The awkward thing about this site is its mixed chemistry. The target is a cupin domain-containing protein from Spirochaetales, and the patch in question puts greasy residues (Ile4, Ile8, Pro15, Phe22) right beside polar loops (Thr40 to Ser46) and charged side chains (Lys9, Lys41, Glu103). A binder has to bury the first kind without stranding the other two.

The binder is a nanobody, numbered sequentially along the chain shown. In the starting design, Ile33, Leu47, Val50 and Leu99 cover greasy patches, Asp56 forms a salt bridge with the target's Lys9, and Gln44 reaches Ser46, Leu138 and Asn139. Everything below, structures and outcomes alike, is computed by modelling the complex and judging its interface; nothing has been measured.

Target: MASISEVIKKYNLSPLPGEGGFFRFITEFGNAGCIYYLITKSTFSSMHKLTDDELWFFLEGGTSEQLIIDSNGKEEIRVLNQDNRDSLVNGGSFQGTRLLDGEYALFSTVMSPKYSDDMYSSPDEEFLLSHPKAKEFLN

Starting design: QVQLVETGGGLVQPGGSLRLSCTASGFTFSSNIMTWYRQAPGKQRELVAVISSDGDYINYTDSVRGRFTISRDNTKNMVYLQMNSLKPEDTAVYYCNVLPSSSWGQGTQVTVSS

Backbone model:
């Protein structure tokens, strides 16, 4: 059984600024970019919005819970684990992903076009008041 | 249970330096990854530095790379954060932690102000 220490060292992961968790850039292909992404109970994917689609693939670890809130305010909970390995989050949706059990969860995520800082925004106070469940997905 | 005690915070001018210390107990210190986080008022907690058990893996968030240095002393169960070239945006409460623990200490306040 892999420990969180072994995984972080093996994949040479580093802190992900803003959002939280650990990541490492893998490659570009076409106009897409992909990363390894790892969360723990102490640092995870904070609620945020991307302007473009992000595709998540579960690789290993414990079960994660993903809250997605689309541009119309519709909330959806998805589970990511060994039995539920993929999630496409459409651009314009708010999303947050937290660890429910185990020491970590490891993913690969892909964005096309590749990530740039101008795609990312944090929820404001009005959004959090309208969607109180989103507060459970903040670092 | 995990216990973490952070010390060394204070008030410093921009460009100054501080050295934070963390005493850790309740787990096998020499076998675990140690981390430093910070949380500014109204902001989410941010992971800033990571060091492996034997020190052969060290990493930082981009905003502190080249300015902060994490280190550890496994004989004393201590982890340190040397903070140089401090900026007002480094103002925060700083916390150490051990992965994968979700327990937190009280932290130590760092204030960078002219």
């Amino acid at each position: 059984m892999a420990s969180i220490s072994e995984v972080i060292k093996k994949y040479n992961l580093s802190p992900l600024p803003g959002e939280g968790g650990f990541f490492r850039f893998i490659t570009e292909f076409g106009n897409a970019g992909c990363i390894y992404y790892l969360i723990t109970k102490s640092t995870f994917s904070s609620m945020h919005k991307l302007t473009d689609d992000e595709l998540w693939f579960f690789l290993e670890g414990g079960t994660s819970e993903q809250l997605i809130i689309d541009s119309n305010g519709k909330e959806e909970i998805r589970v990511l684990n060994q039995d539920n390995r993929d999630s496409l989050v459409n651009g314009g949706s708010f999303q947050g992903t937290r660890l429910l059990d185990g020491e970590y969860a490891l993913f690969s995520t892909v964005m096309s076009p590749k990530y740039s800082d101008d795609m990312y925004s944090s929820p404001d106070e009005e959004f959090l008041l309208s969607h109180p469940k989103a507060k459970e997905f903040l670092n | 249970q995990v216990q973490l005690v952070e010390t060394g915070g204070g008030l410093v001018q921009p460009g100054g330096s501080l050295r934070l210390s963390c005493t850790a107990s309740g787990f096998t210190f020499s076998s675990n990854i140690m981390t430093w986080y910070r949380q500014a008022p109204g902001k989410q907690r941010e992971l800033v530095a990571v060091i492996s058990s034997d020190g052969d893996y060290i990493n930082y968030t981009d905003s502190v790379r080249g300015r902060f240095t994490i280190s550890r002393d496994n004989t004393k169960n201590m982890v340190y954060l040397q903070m140089n070239s401090l900026k007002p945006e480094d103002t925060a409460v700083y916390y150490c932690n051990v992965l994968p623990s979700s327990s937190w200490g009280q932290g130590t306040q760092v204030t960078v102000s002219s």

Each variant is built on the best design so far and compared with it.

### Variant 1: Y57R

In the Y57R variant, the predicted bond with the target is far weaker than in the best design so far, so Tyr57 stays. This CDR2 tyrosine lies against the target's Ile8, Lys9 and Asn12, and its side chain hydrogen-bonds to the backbone of Leu13. With arginine, the model gives no placement worth trusting, so there are no new contacts to read. A likely factor is that arginine gives up the aromatic ring and brings a positive charge close to Lys9.

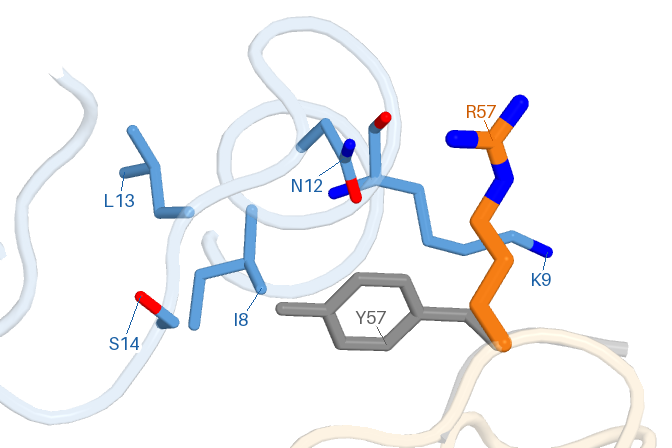
Y57R, with the old side chain in gray, the new one in orange and target residues Ile8, Lys9, Asn12, Leu13 and Ser14 in blue. The close-ups each come from a single predicted structure, whose polar contacts are dashed; the text goes by what most predictions agree on, which may be fewer bonds.

### Variant 2: Y57E

Y57E: a much worse binder, according to the prediction, and the change is dropped. The same tyrosine contacts are at stake, and again the model can't place the complex reliably. Glutamate has the opposite charge to arginine and might have suited Lys9, yet it fares badly too. That suggests the shared loss, the aromatic ring, matters more than the sign of the charge.

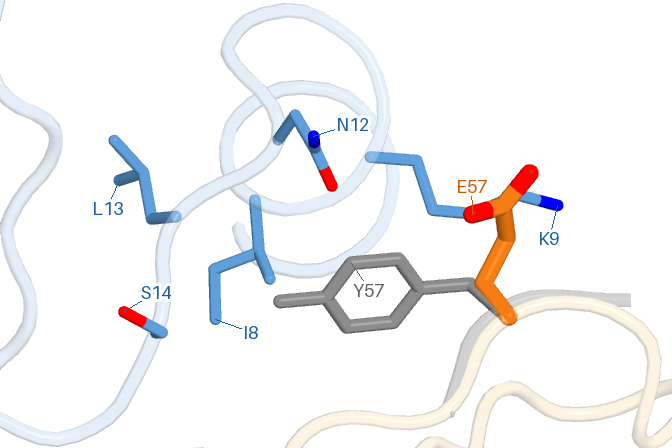
Y57E at the binder's CDR2, drawn with target residues Ile8, Lys9, Asn12, Leu13 and Ser14.

### Variant 3: L99W

The L99W variant of the binder is predicted to engage the target far less strongly than the best design so far does, so Leu99 remains. Leu99 sits in CDR3 and covers the target's Ile4 and Phe22. Tryptophan is also greasy, but it is much bigger, and no dependable pose comes out. My inference is that the pocket around this position has little room for the extra bulk.

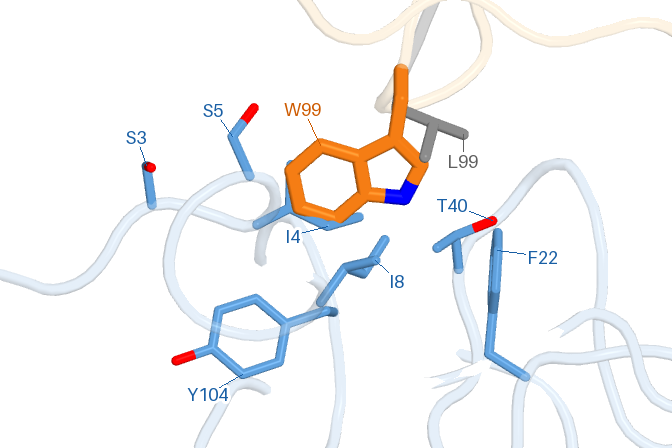
L99W in CDR3, with target residues Ser3, Ile4, Ser5, Ile8, Phe22, Thr40 and Tyr104.

### Variant 4: D54V

The D54V variant binds the target much worse, probably, going by the model; Asp54 is kept. This one is harder to explain. Asp54, in CDR2, has no steady contact with the target in the best design so far, and the valine version has no reliable pose to compare. The contacts don't account for the drop. All that's certain is that a negative charge has been swapped for a greasy side chain.

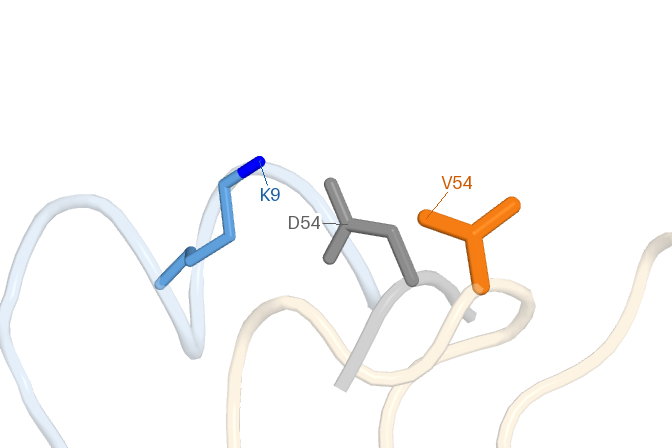
D54V in CDR2, shown with the target's Lys9.

### Variant 5: D54L

Flagging D54L — probably much looser than the best design so far, on the model's evidence, and not carried forward. Leucine is a larger greasy side chain than valine, and it also leaves the complex without a trustworthy placement. Two greasy replacements have now failed at 54, so the aspartate may be doing something useful, though its listed contacts still don't show what.

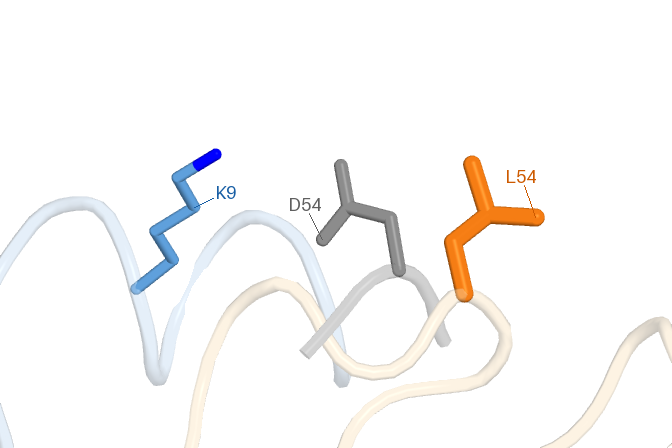
D54L in CDR2, shown with the target's Lys9.

### Variant 6: L99E/P100N

Record — substitution set L99E/P100N; standing against the best design so far: predicted to outperform it by a wide margin. Both changes are carried forward. Leu99 gives up its packing on Ile4 and Phe22, and Glu99 instead hydrogen-bonds to the target's Thr40 and rests against it. Asn100 still packs on Glu103, as Pro100 did.

Contacts change in CDR2 too: the backbone of Ser53 hydrogen-bonds to Ser5, Asp54 now forms a salt bridge with Lys9, and Tyr57 hydrogen-bonds to the side chain of Asn12. Tyr37 loses its hydrogen bond to Ser42. A polar side chain plausibly suits the polar Thr40 loop, but the two changes came together, so neither can claim the gain.

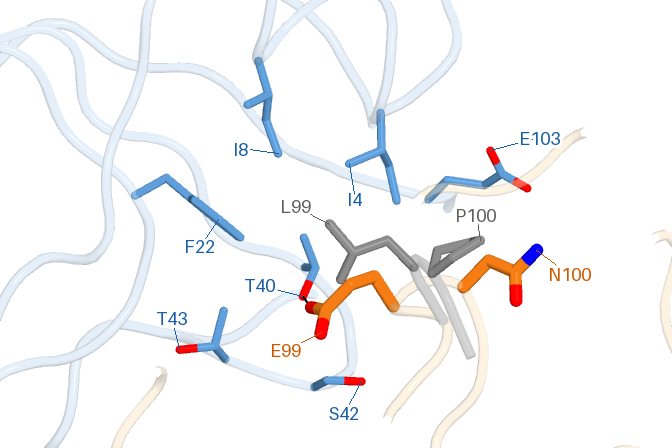
L99E/P100N in CDR3, with target residues Ile4, Ile8, Phe22, Thr40, Ser42, Thr43 and Glu103.

### Variant 7: D56E

In the D56E variant, the modelled bond with the target is far weaker than in the best design so far, and Asp56 stays. Asp56, in CDR2, holds a salt bridge with the target's Lys9. Glutamate carries the same charge on a slightly longer side chain, yet it has no steady contact with the target at all. Asn97 also loses its hydrogen bond to Ser42. The charge alone doesn't seem to be enough here; side-chain length probably matters as well.

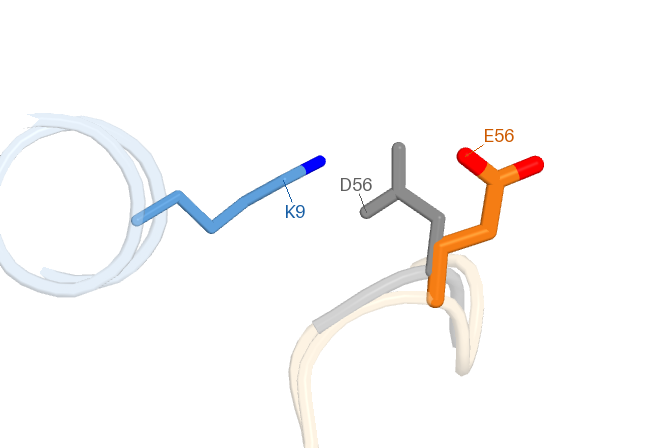
D56E in CDR2, shown with the target's Lys9.

### Variant 8: D54S

D54S: a much worse binder, as predicted, so the aspartate is retained. In the best design so far, Asp54 has its own salt bridge with Lys9. Serine is small and polar but uncharged, so it can't replace that bridge, and the model finds no convincing pose. Losing the negative charge is the likeliest reason, and it would fit the valine and leucine results too.

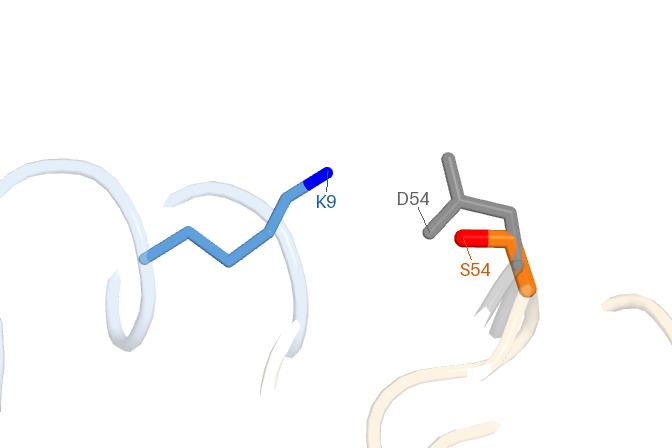
D54S in CDR2, shown with the target's Lys9.

### Variant 9: E99H

The E99H variant of the binder is predicted to engage the target far less strongly than the best design so far does, and Glu99 stays. Glu99 hydrogen-bonds to the target's Thr40 and packs on it. Histidine can form hydrogen bonds as well, but it is a ring without glutamate's negative charge, and the complex no longer settles into a believable arrangement. Polarity by itself doesn't appear to satisfy this spot.

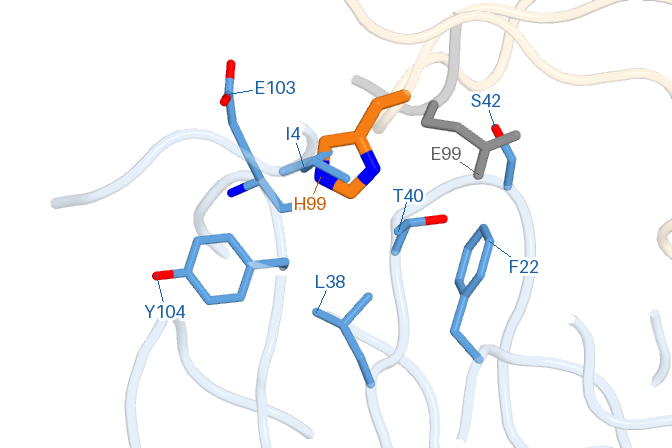
E99H in CDR3, with target residues Ile4, Phe22, Leu38, Thr40, Ser42, Glu103 and Tyr104.

### Variant 10: S53A

The S53A variant binds the target better, probably, in the model's view, and the change is carried forward. Ser53 meets the target's Ser5 through a backbone hydrogen bond. Since that bond doesn't use the side chain, Ala53 keeps it. The serine hydroxyl had no listed contact with the target, so trimming it costs nothing visible. Why it actually helps isn't clear from the contacts.

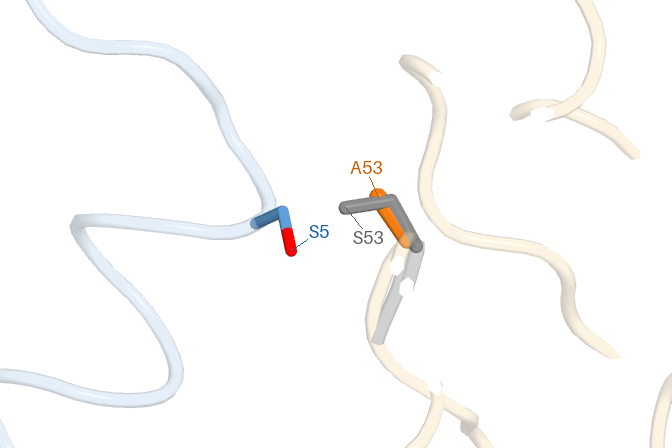
S53A in CDR2, shown with the target's Ser5.

### Variant 11: N59T

Flagging N59T — probably tighter than the best design so far, by prediction, so Thr59 is carried forward. Asn59, in CDR2, used its side chain to hydrogen-bond to the backbone of Leu13 and packed on Ser14 and Pro15. Thr59 keeps only the packing on Ser14.

Nearby, Val50 picks up packing on Pro15, and Tyr57 moves a hydrogen bond from the side chain of Asn12 to its backbone. Those shifts may make up for the losses, but the contact list doesn't plainly explain a gain.

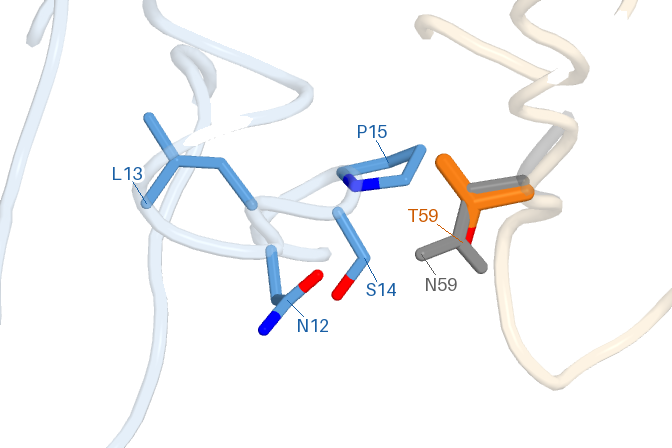
N59T in CDR2, with target residues Asn12, Leu13, Ser14 and Pro15.

### Variant 12: E99F

Record — substitution set E99F; standing against the best design so far: predicted to underperform it by a wide margin. Glu99 stays. Its side chain hydrogen-bonds to the target's Thr40, while its backbone pairs with that of Lys41. Phenylalanine can't supply the side-chain hydrogen bond or the negative charge, and the model offers no pose to rely on. An aromatic, greasy side chain looks like a poor match for this polar stretch.

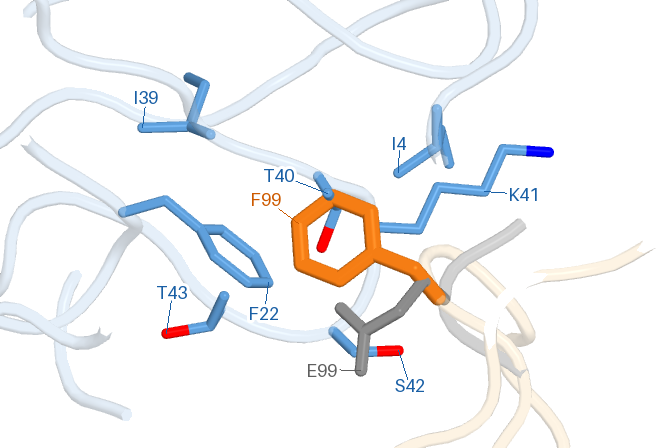
E99F in CDR3, with target residues Ile4, Phe22, Ile39, Thr40, Lys41, Ser42 and Thr43.

### Variant 13: D54Y/N100S

In the D54Y/N100S variant, the computed bond with the target is far weaker than in the best design so far, and neither change is kept. Asp54 by now only grazes Lys9, and Tyr54 has no steady contact. Asn100 packs on Glu103, whereas Ser100 makes just light contact with Ile4, Lys41 and Glu103.

Elsewhere, Thr61 loses its packing on Pro15, and Tyr57's hydrogen bond returns from the backbone of Asn12 to its side chain. Leu47 gains packing on Thr43, and the backbone of Val98 gains a hydrogen bond to Ser42. This variant alone can't say which change does the damage.

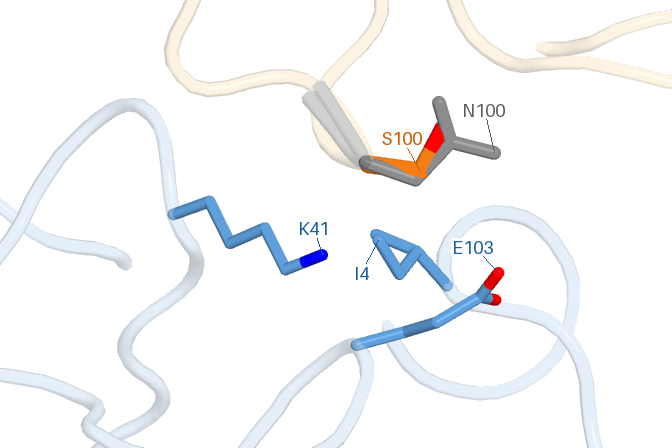
N100S as it appears in the D54Y/N100S variant, with target residues Ile4, Lys41 and Glu103.

### Variant 14: N100S

N100S: no real change in binding, on the prediction, so the best design so far keeps Asn100. Here Ser100 still packs on Glu103, and the neighbouring Ser101 adds a backbone hydrogen bond to Ser42. Both side chains are small and polar, which probably explains why they are interchangeable. It also sheds light on the previous variant: with N100S harmless by itself, D54Y becomes the likelier culprit, unless the two only clash in combination.

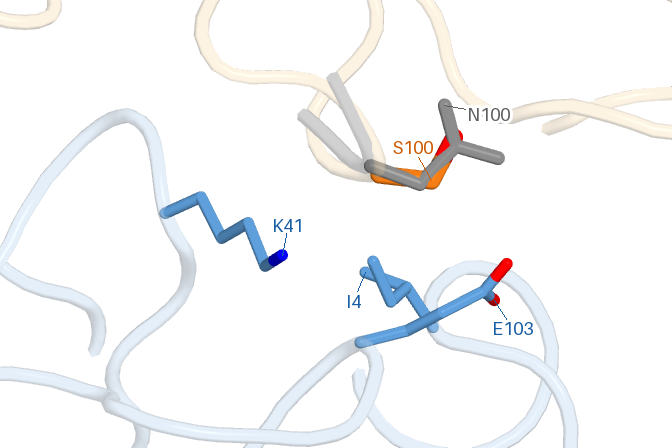
N100S in CDR3, with target residues Ile4, Lys41 and Glu103.

### Variant 15: T59P/S102R

The T59P/S102R variant of the binder is predicted to engage the target far less strongly than the best design so far does; both changes are dropped. On paper it gains contacts. Pro59 packs on Ser14 and Pro15, where Thr59 packed only on Ser14. Arg102 packs on Lys41 and hydrogen-bonds to the backbones of the target's Lys41 and Leu99, where Ser102 only brushed Lys41.

The cost appears elsewhere: Ile33 loses Ile8, Tyr37 loses Ser42 and Asn100 loses Glu103. Placing arginine against a lysine of like charge may hurt, but the two changes can't be separated.

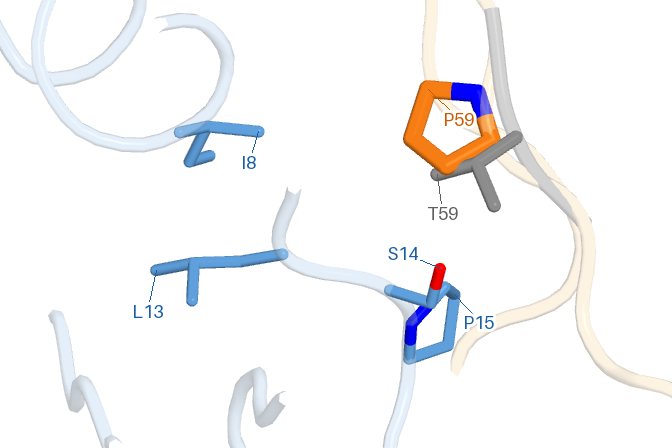
T59P as it appears in the T59P/S102R variant, with target residues Ile8, Leu13, Ser14 and Pro15.

### Variant 16: N100W

The N100W variant binds the target much worse, probably, if the model is right, and Asn100 stays. Trp100 keeps the packing on Glu103 and adds Ile4, so the local picture looks richer. Yet Asp56 loses its packing on Lys9, Thr61 loses Pro15, and Tyr57 trades its hydrogen bond to the backbone of Asn12 for one to the side chain. Perhaps so large a side chain fits only by disturbing the contacts around it.

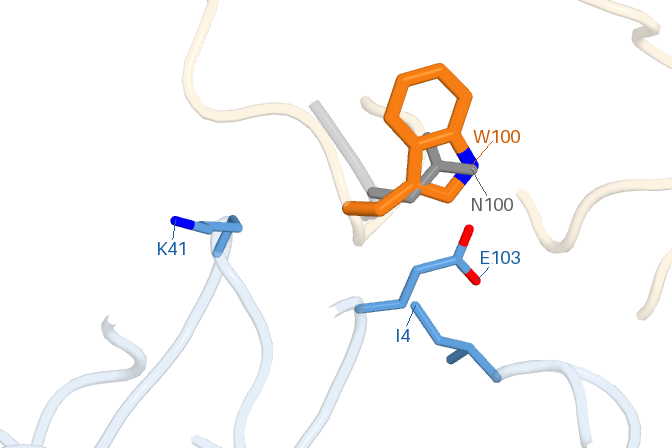
N100W in CDR3, with target residues Ile4, Lys41 and Glu103.

### Variant 17: S52I

Flagging S52I — probably indistinguishable from the best design so far, as modelled, so Ser52 is left in place. Ser52, in CDR2, barely meets Ser5 and Lys9, while Ile52 packs on both. In exchange, Ile33 loses its packing on Ser5 and Ile8, though its backbone gains a hydrogen bond to Ser5. The new greasy contact and the lost one plausibly cancel out.

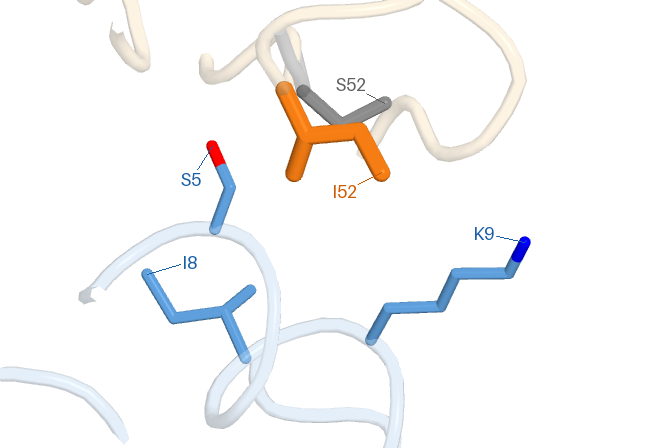
S52I in CDR2, with target residues Ser5, Ile8 and Lys9.

### Where the design ends up

The overall best is the N59T variant, which carries L99E, P100N, S53A and N59T together. It is predicted to bind far better than the starting design, with a confidently modelled interface.

Final design: QVQLVETGGGLVQPGGSLRLSCTASGFTFSSNIMTWYRQAPGKQRELVAVISADGDYITYTDSVRGRFTISRDNTKNMVYLQMNSLKPEDTAVYYCNVENSSSWGQGTQVTVSS

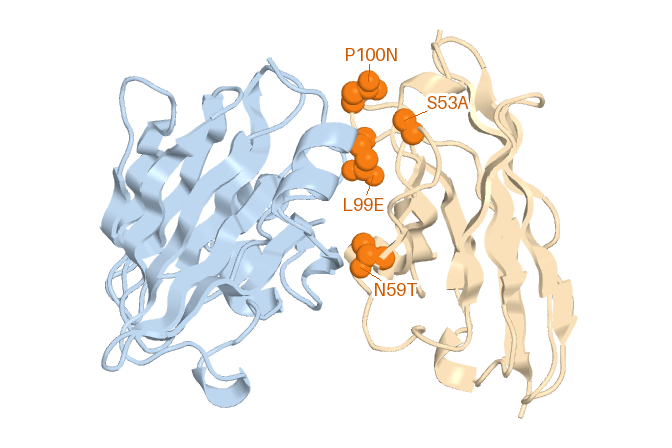
The whole final complex, with the target in pale blue, the binder in pale orange and the side chains that differ from the start as orange spheres.

### What this target wants from a binder

The predictions favor a negative charge facing Lys9. Aspartate at 56 is the version that works, since glutamate loses the bridge. Aspartate at 54 also looks worth keeping: valine, leucine and serine all do badly there, and tyrosine probably does too, though it was tried only alongside N100S.

At 57, they favor tyrosine, which covers Ile8, Lys9 and Asn12 and hydrogen-bonds to nearby backbone. Neither charged replacement is tolerated.

At 99, glutamate suits the Thr40 and Lys41 loop. Histidine and phenylalanine fail in its place, and tryptophan failed in place of the original leucine. Glutamate arrived together with P100N, so its own share of that gain is unproven. At 100, keep it small and polar: asparagine and serine are about equal, and tryptophan is one to avoid.

The smaller adjustments are alanine at 53, where the backbone makes the contact, and threonine at 59. Serine or isoleucine will do at 52. Proline at 59 and arginine at 102 failed as a pair, so be wary of both without blaming either.

Ile33, Leu47 and Val50 supply the greasy cover over Ile4, Ile8, Pro15 and Phe22, while Gln44 holds Ser46 and Asn139. None of these four was varied, so keeping them is the cautious choice, not a tested one. The broader lesson is that added contacts at one position count for little if the neighbours lose theirs.